Editing a minibinder against a DUF3168 domain-containing protein

The starting design was a 90-residue minibinder that laid its beta sheet across a helix, a short strand and the adjoining loops of its target, a DUF3168 domain-containing protein. All structures and effects on binding described here are computed, so they are plausible guesses and not measurements.

Target sequence, possibly one domain of the protein: MTATVTELKTGLQTRLATITNLRAFAQQPDQVNPSIGGLAWPTLESITYHGAMGRGLVTHVFTVSVIVGRAAERTSQNLLDTYLSYDSGIRAAIEADQTLGGYAQTLIVEEASNISTVDANDTTYLTVDFRVVVYA

Starting binder: GKIYVDIMESKSPDERNHVSVYPEDLSLIKEVEEKALKRFKEKGYEATVEPFNNGFNVTAKFDSEEAKEILEEIAEEFGLEMDLNHQILN

Folding the sequences together gives this model.
């Protein structure tokens, strides 16, 4: 009846994998190398065991981290803008199945934030975080 | 060309494992998918496949090392260089 954190992470990976040019993982990969455009993965931030929705529903807050190609490239900046789109970006892909394949009761993608850059392996990448609240 | 393979292994034996497969040449997706599903089923796994725009997922209670071997053989058949990532989920 109650989904595990691993099941929710896998459900989020499946939603992210529907996005063109995005390689999706169920947790942070060992290497940050967006060889097909972008990388994305969920990280569990918090669990609230006794939420306002009553017993049996557990609130999970995930950060979905996204890293996009080389920051200096216009293609990477265009791709980041695509991911941020309300209608067709990462929020839309995740919310297209708010049950995450039946593991969750519902979810909301609340916010995109920390739109920035990160340096790794002599390369600067574009980054963004999405706050996803999952009620399971 | 390349094929990206991401194995996502659960620590719990009661949970299914997942592998995401992304052929760089999108025209190969259907053929690779059909071969993958066939090979997993030949090994006795109750595997399901979920296709998506860039590739597909295979889900089953598979052994991760055996899944790696299956996809290595498929990559060789198609002349593809496999870029493997293996995660053990917490």
């Amino acid at each position: 009846m109650t989904a595990t954190v691993t099941e929710l992470k896998t459900g989020l990976q499946t939603r992210l994998a529907t996005i063109t040019n995005l390689r999706a993982f169920a947790q942070q990969p060992d290497q940050v190398n967006p060889s097909i455009g972008g990388l994305a993965w969920p990280t569990l931030e918090s669990i609230t065991y006794h939420g306002a929705m009553g017993r049996g529903l557990v609130t999970h807050v995930f950060t979905v981290s996204v890293i996009v190609g080389r920051a200096a490239e216009r293609t990477s900046q265009n791709l980041l803008d695509t991911y941020l789109s309300y209608d067709s970006g990462i929020r839309a892909a995740i919310e297209a199945d708010q049950t995450l394949g039946g593991y969750a009761q519902t979810l909301i993608v609340e916010e995109a934030s920390n739109i920035s850059t990160v340096d790794a392996n002599d390369t600067t990448y574009l980054t963004v975080d999405f706050r996803v609240v999952v009620y399971a | 060309g390349k094929i990206y393979v991401d194995i996502m292994e659960s620590k719990s034996p009661d949970e299914r494992n997942h592998v995401s497969v992304y052929p760089e040449d999108l025209s190969l997706i259907k053929e690779v998918e059909e071969k993958a599903l066939k090979r997993f089923k030949e090994k006795g796994y109750e595997a399901t496949v979920e296709p998506f725009n860039n590739g597909f997922n295979v889900t089953a209670k598979f052994d991760s090392e055996e899944a790696k071997e299956i996809l290595e053989e498929i990559a060789e058949e198609f002349g593809l260089e496999m870029d493997l990532n293996h995660q053990i989920l917490n």

Along the target's strand, binder D6 and D83 formed salt bridges with target R23, while binder Y4 and Y22 packed against the same arginine. Binder D6, N85 and Q87 gathered around target F25, and the binder's tail, from Q87 to N90, hydrogen-bonded to the loop around target Q27. Along the helix, binder H18 rested on target T10, binder S20 hydrogen-bonded to target Q13, and binder F52 lay against target A17.

Each design below was made by editing the baseline, meaning the best binder up to that point, and was compared with it.

Design 1. Following E50V, the complex with the target was predicted to be about equally stable. The glutamate on the binder's third strand only grazed target T14, and the valine did the same. Trading a charge for a small hydrophobic group apparently mattered little at such a light contact, and the baseline stayed as it was.

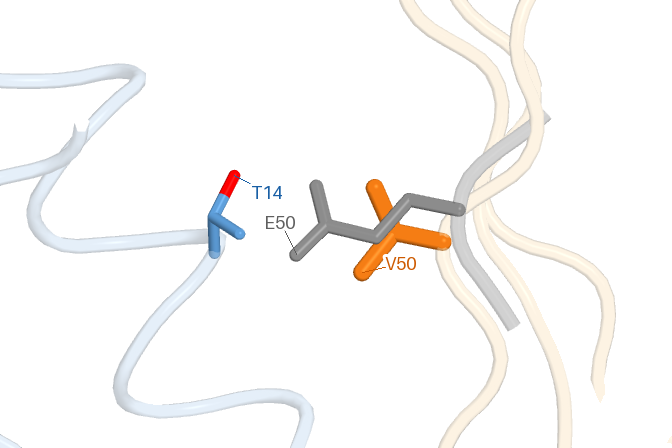
E50V beside target T14, with the old side chain in gray, the new one in orange and the target in blue. In every panel, a dashed line is a polar contact in that particular model; the discussion ignores those that don't recur across predictions.

Design 2. With D6N+S20A, the binder was expected to hold the target more loosely. The edits removed the charge that binder D6, on the first strand, paired with target R23, and the hydroxyl that binder S20, on the second, offered to target Q13. No reliable pose emerged, and either loss could have been responsible. Neither edit was kept.

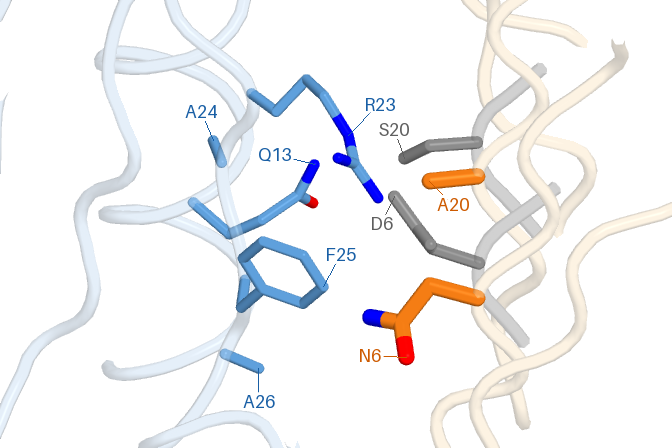
D6N+S20A with target Q13, R23 and F25.

Design 3. Grafting F52N onto the baseline improved its predicted grip on the target. The phenylalanine in this binder loop had rested on target A17, whereas the asparagine lay against both A17 and T18. The smaller, polar side chain may have settled more easily against the end of the helix. This became the baseline.

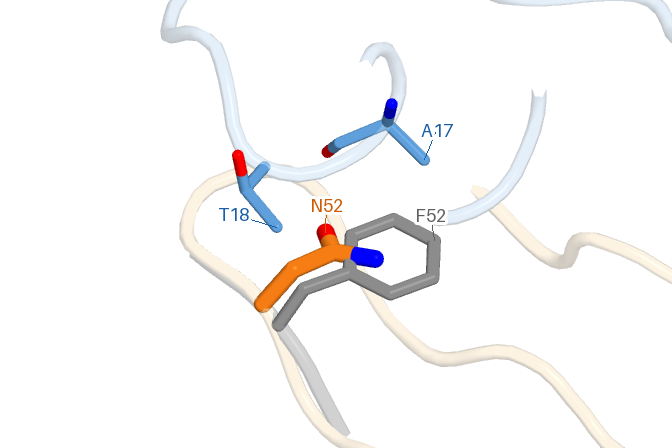
F52N next to target A17 and T18.

Design 4. N54T was predicted to impair binding severely. From a binder loop, N54 had hydrogen-bonded to the backbone of target I19, N21 and L22. Threonine branches close to its own backbone and has no amide, so it probably could not reproduce those bonds, although the variant's placement was too uncertain to tell. The asparagine stayed.

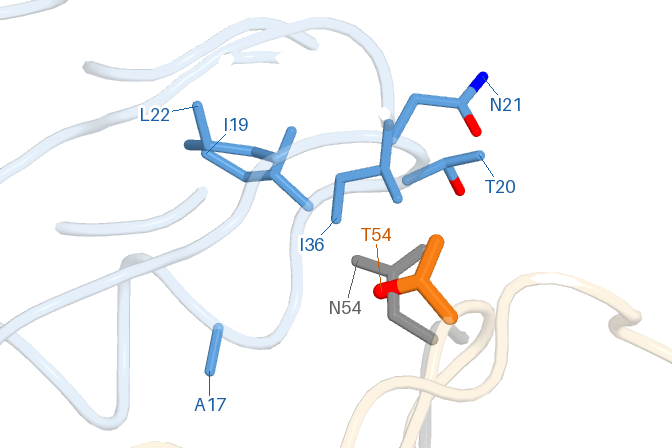
N54T with target I19, T20, N21 and L22.

Design 5. After R16F, the modelled complex was about as stable as before. Binder R16, in a loop, had hydrogen-bonded to target Y103, while the phenylalanine found no lasting partner. Neighbouring binder E15 also lost its hydrogen bond to target T4, suggesting that both bonds were dispensable. The edit was not carried forward.

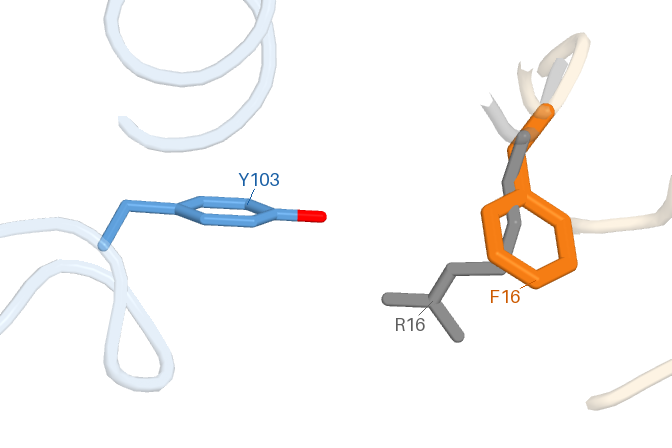
R16F and target Y103.

Design 6. Carrying S20F+N57L, the binder was predicted to bind far more loosely. Binder S20 and N57, on the second and fourth strands, had both hydrogen-bonded to target Q13. Neither new side chain can do that, and the phenylalanine may also have crowded the helix. With no trustworthy pose and both edits made together, the cause stayed unresolved, and both were dropped.

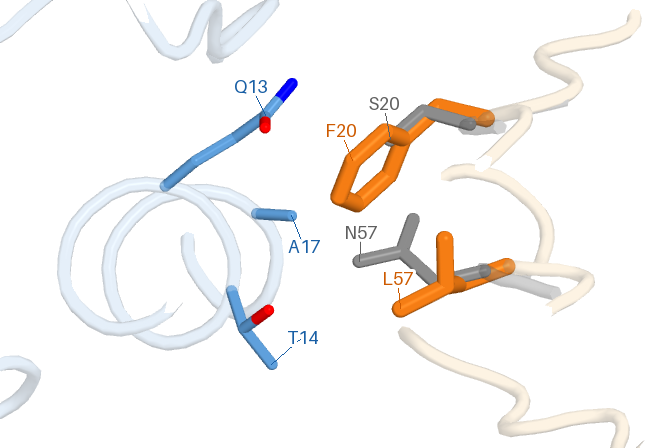
S20F+N57L with target Q13, T14 and A17.

Design 7. Putting Q87N into the baseline loosened its computed grip. On the binder's fifth strand, Q87 had packed against target F25 and Q27 and hydrogen-bonded to the backbone of target Q27 and Q28. Asparagine has the same amide on a side chain one carbon shorter, so it may have lacked the reach, though the variant could not be placed with confidence. The glutamine was retained.

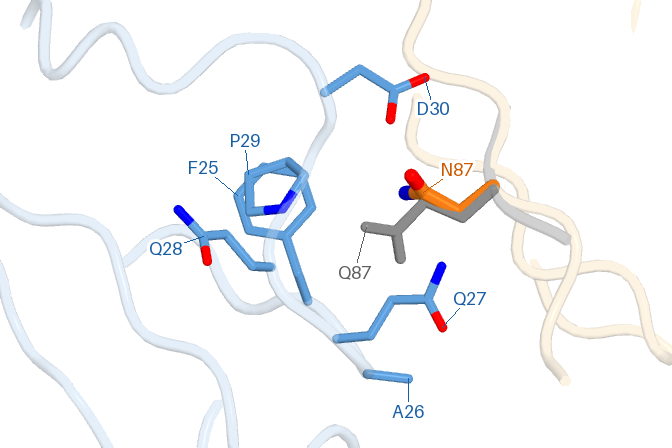
Q87N with target F25, Q27 and Q28.

Design 8. P23L+N52F was predicted to improve binding. Binder position 52 returned to phenylalanine, touching target A17 but no longer T18, and binder N54 lost its bond to the backbone of target I19. Neither proline nor leucine at binder position 23, on the second strand, made a steady target contact, so the contacts did not explain the gain. Still, this design differed from the start only by P23L, which points to an indirect benefit, perhaps from relieving a strand of proline. It became the baseline.

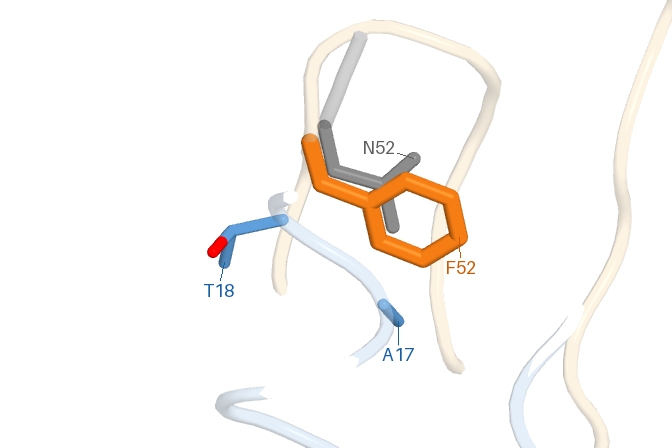
The N52F edit beside target A17 and T18.

Design 9. Following R16K, the predicted stability of the complex was essentially unchanged. In this baseline the binder's arginine only brushed target Y103, and the lysine kept the positive charge without any persistent contact. There seemed to be little interaction to lose, and the arginine remained.

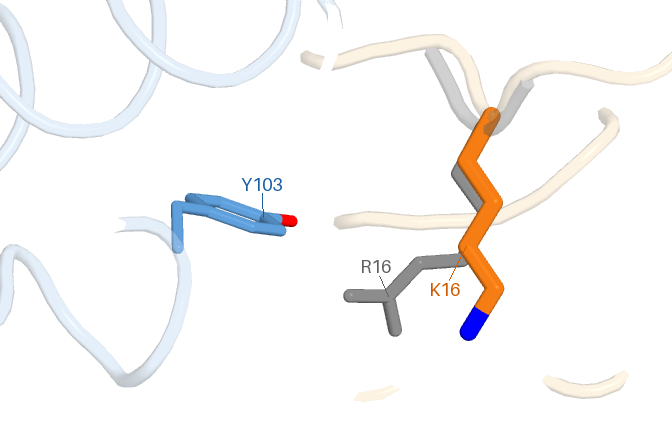
R16K and target Y103.

Design 10. With E50N, the binder was modelled as binding more loosely. The glutamate had skimmed target T14 and R15, and the asparagine packed more fully on T14, but binder N54 lost its hydrogen bond to the backbone of target N21. That loss may have outweighed the closer local fit. The edit was set aside.

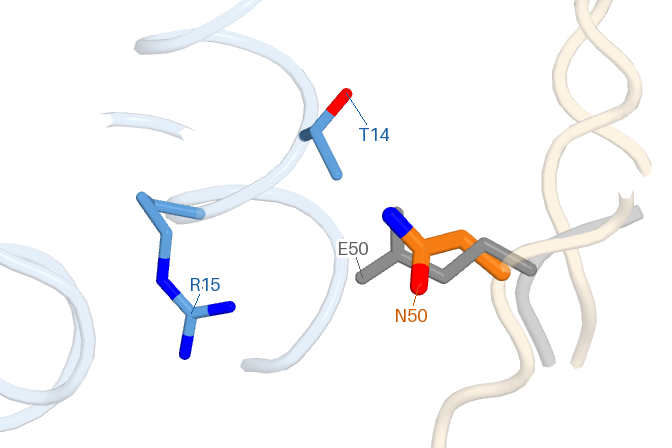
E50N near target T14 and R15.

Design 11. Grafting H18V onto the baseline greatly strengthened its predicted grip. On the binder's second strand, both histidine and valine packed against target T10, but with valine in place, binder E15 also settled onto target T4 and E7. Valine favors strands and suits the methyl group of a threonine, and its smaller size may have let the nearby binder loop come closer. This was the new baseline.

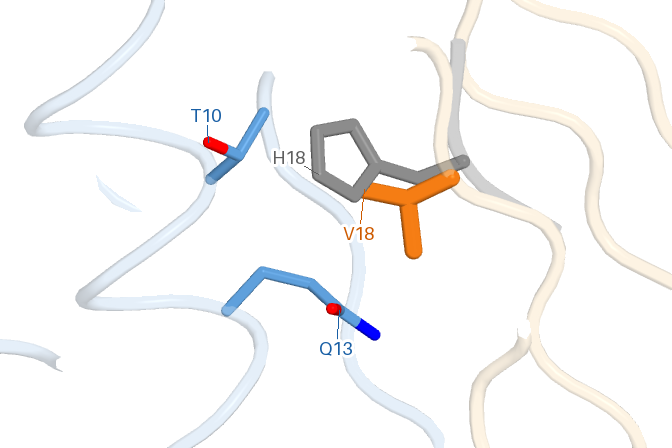
H18V with target T10 and Q13.

Design 12. Q87V was expected to weaken binding sharply. The valine still packed on target F25 and Q27, but it could not make the glutamine's hydrogen bonds to the target backbone. Farther away, binder N54 lost its bond to target N21, and binder N57 its bond to target T14. Packing alone seemed insufficient at this position, and the edit was discarded.

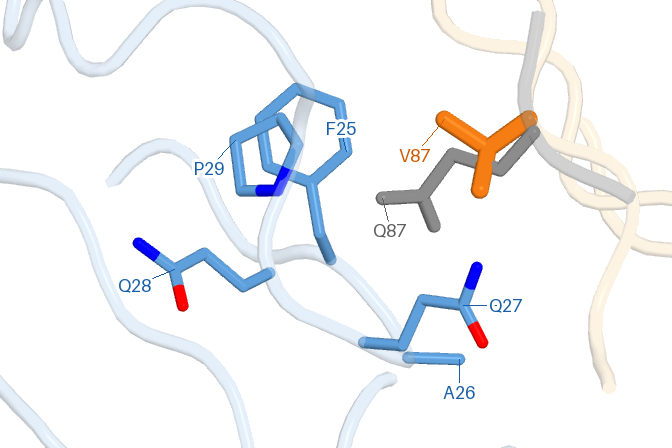
Q87V with target F25, Q27 and Q28.

Design 13. After R16G, the computed complex was far less stable. The arginine's faint contact with target Y103 vanished, as did the bond from binder N54 to the backbone of target N21. Phenylalanine and lysine had given up the Y103 contact without penalty, so a likelier cause was that glycine made the binder loop too flexible. The baseline was unchanged.

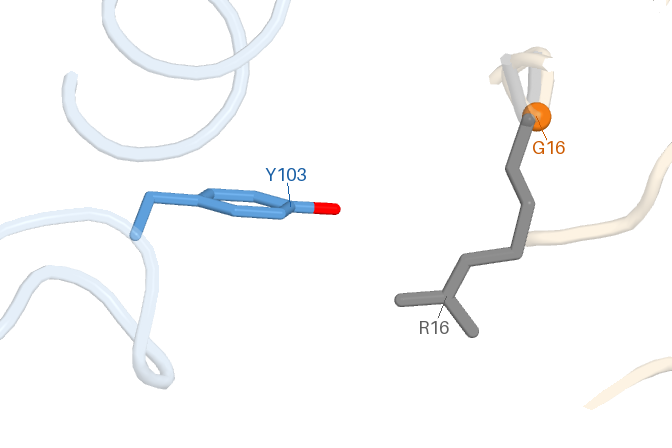
R16G and target Y103.

Design 14. With Y4E+F52I, the binder was predicted to hold on less tightly. Binder Y4, on the first strand, had covered target R23, S35 and I36, and the glutamate exchanged this for a salt bridge to R23. The isoleucine kept contact with target A17 but lost T18. Binder E50 and N53 gained contacts around the target helix, while binder Y22 parted from target I36 and binder N54 lost its bond to target N21. Lost aromatic packing may have outweighed the gains, but neither edit could be singled out, and neither was kept.

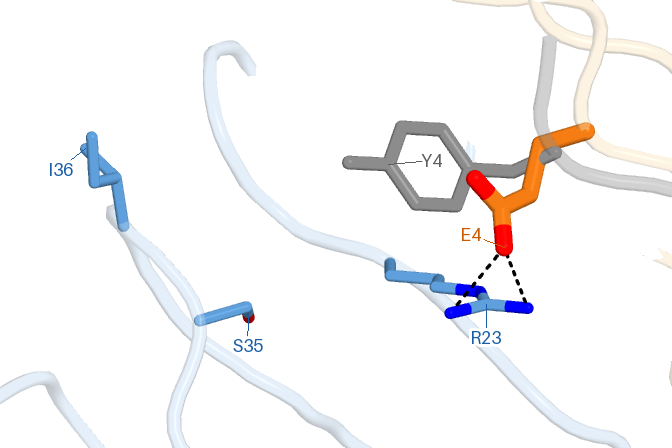
The Y4E edit with target R23, S35 and I36.

Design 15. Introducing N54S into the baseline loosened its modelled grip. The binder's asparagine had hydrogen-bonded to the backbone of target N21, whereas the serine scarcely reached T20 and N21. As with threonine earlier, a short hydroxyl side chain seemed a poor substitute for the amide, and binder N54 stayed.

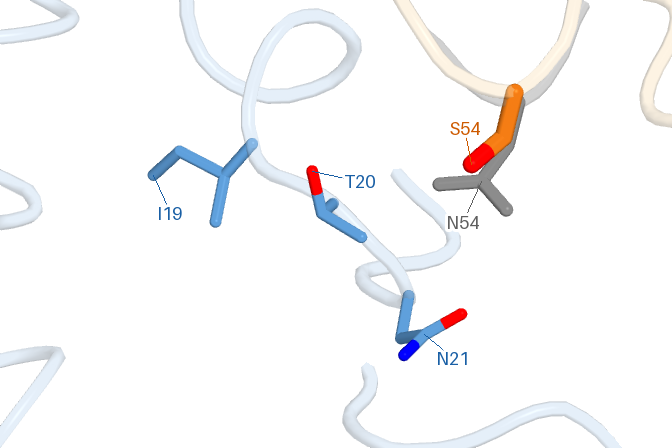
N54S near target I19, T20 and N21.

Design 16. F52Y+Q87N was predicted to impair binding greatly. One edit added a hydroxyl to the binder ring resting on target A17 and T18, and the other shortened the amide side chain that reached the backbone of target Q27 and Q28. No dependable pose was found. Q87N had been unfavorable alone on an earlier baseline, making it a suspect, but the tyrosine's share was unknown. Both edits were dropped.

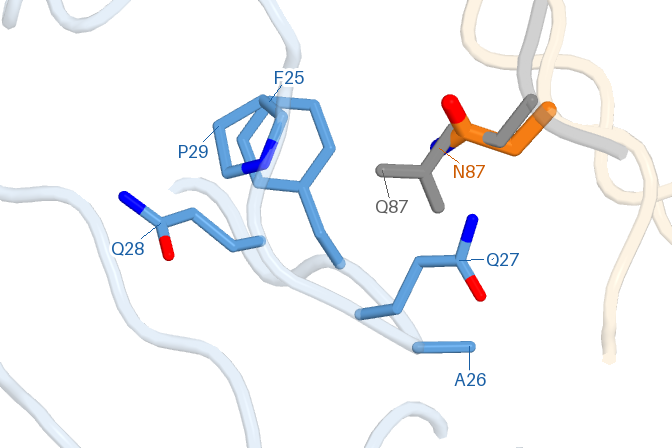
The Q87N edit with target F25, Q27 and Q28.

Design 17. Following E50V on the current baseline, the complex was predicted to be more stable. Where the glutamate had only grazed target T14, the valine now packed against it, which it had not done in design 1. The intervening P23L and H18V edits may have seated the sheet so that a hydrophobic contact could pay off. This design became the baseline.

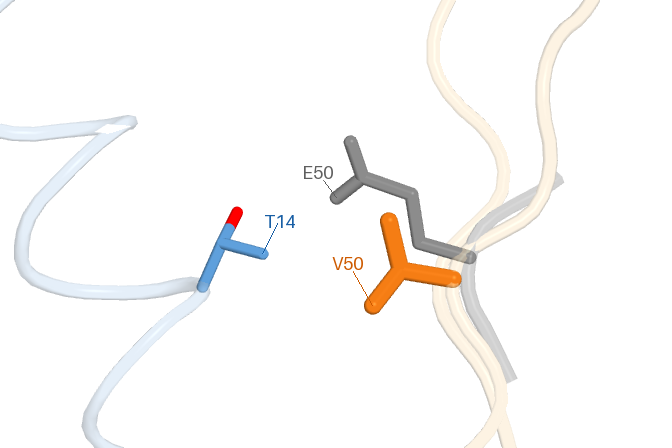
E50V beside target T14.

Design 18. With Y4S+Y22E, the binder was expected to bind much more loosely. Both binder tyrosines had packed on target R23 and I36, with Y4 also touching target S35 and Y22 hydrogen-bonding to the backbone of target A24. The variant had no reliable pose. Serine and glutamate probably could not replace the broad surfaces of the rings, though their separate effects were unknown. The baseline stood.

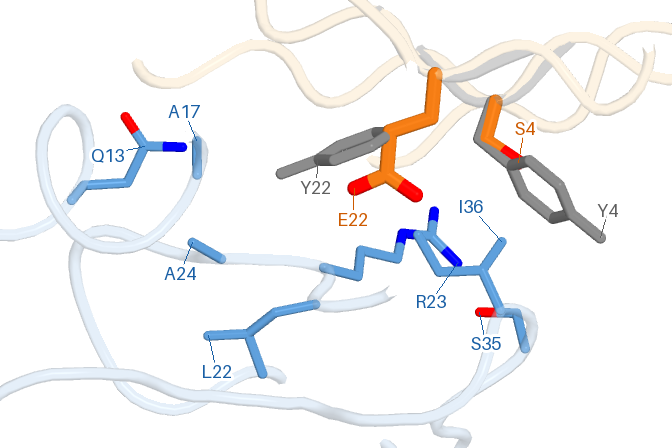
Y4S+Y22E laid onto the earlier design's pose, with target R23, A24, S35 and I36.

The best binder overall was design 17, which carried H18V+P23L+E50V, with position 52 back at its original phenylalanine. Its interface was modelled with confidence, and it was predicted to bind far better than the start.

Final binder: GKIYVDIMESKSPDERNVVSVYLEDLSLIKEVEEKALKRFKEKGYEATVVPFNNGFNVTAKFDSEEAKEILEEIAEEFGLEMDLNHQILN

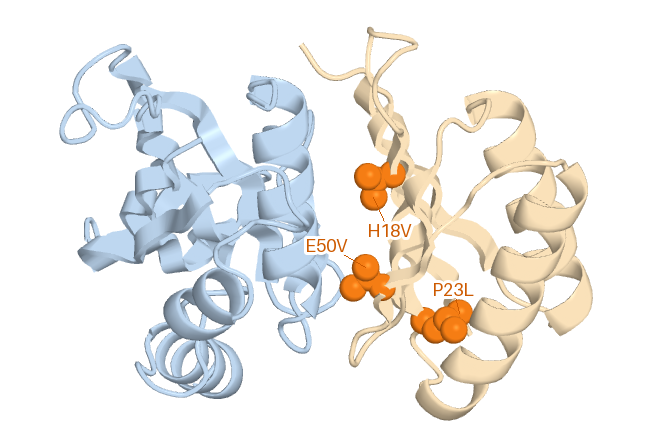
The whole final complex, with the target in pale blue, the binder in pale orange and the side chains that differ from the start as orange spheres.

Against this target, the predictions favored amides able to reach the backbone of its loops: glutamine at binder position 87 for target Q27, and asparagine at binder position 54 for target N21. Along the helix they favored compact hydrophobic side chains, with binder V18 on target T10 and, once the other edits were in place, binder V50 on target T14. Leucine was preferred to proline at binder position 23, despite making no steady contact.

The favored designs also kept binder Y4 and Y22 against target R23 and I36, the acidic binder D6 and D83 paired with target R23, and the polar binder S20 and N57 bonded to target Q13. Support for these was less direct, since they were changed only in pairs or, for D83, not at all. Binder position 52 accepted asparagine as well as phenylalanine. The predictions argued against shortening or removing the amides at binder positions 54 and 87, stripping away the tyrosines or the polar partners of target Q13, and placing glycine at the otherwise tolerant binder position 16.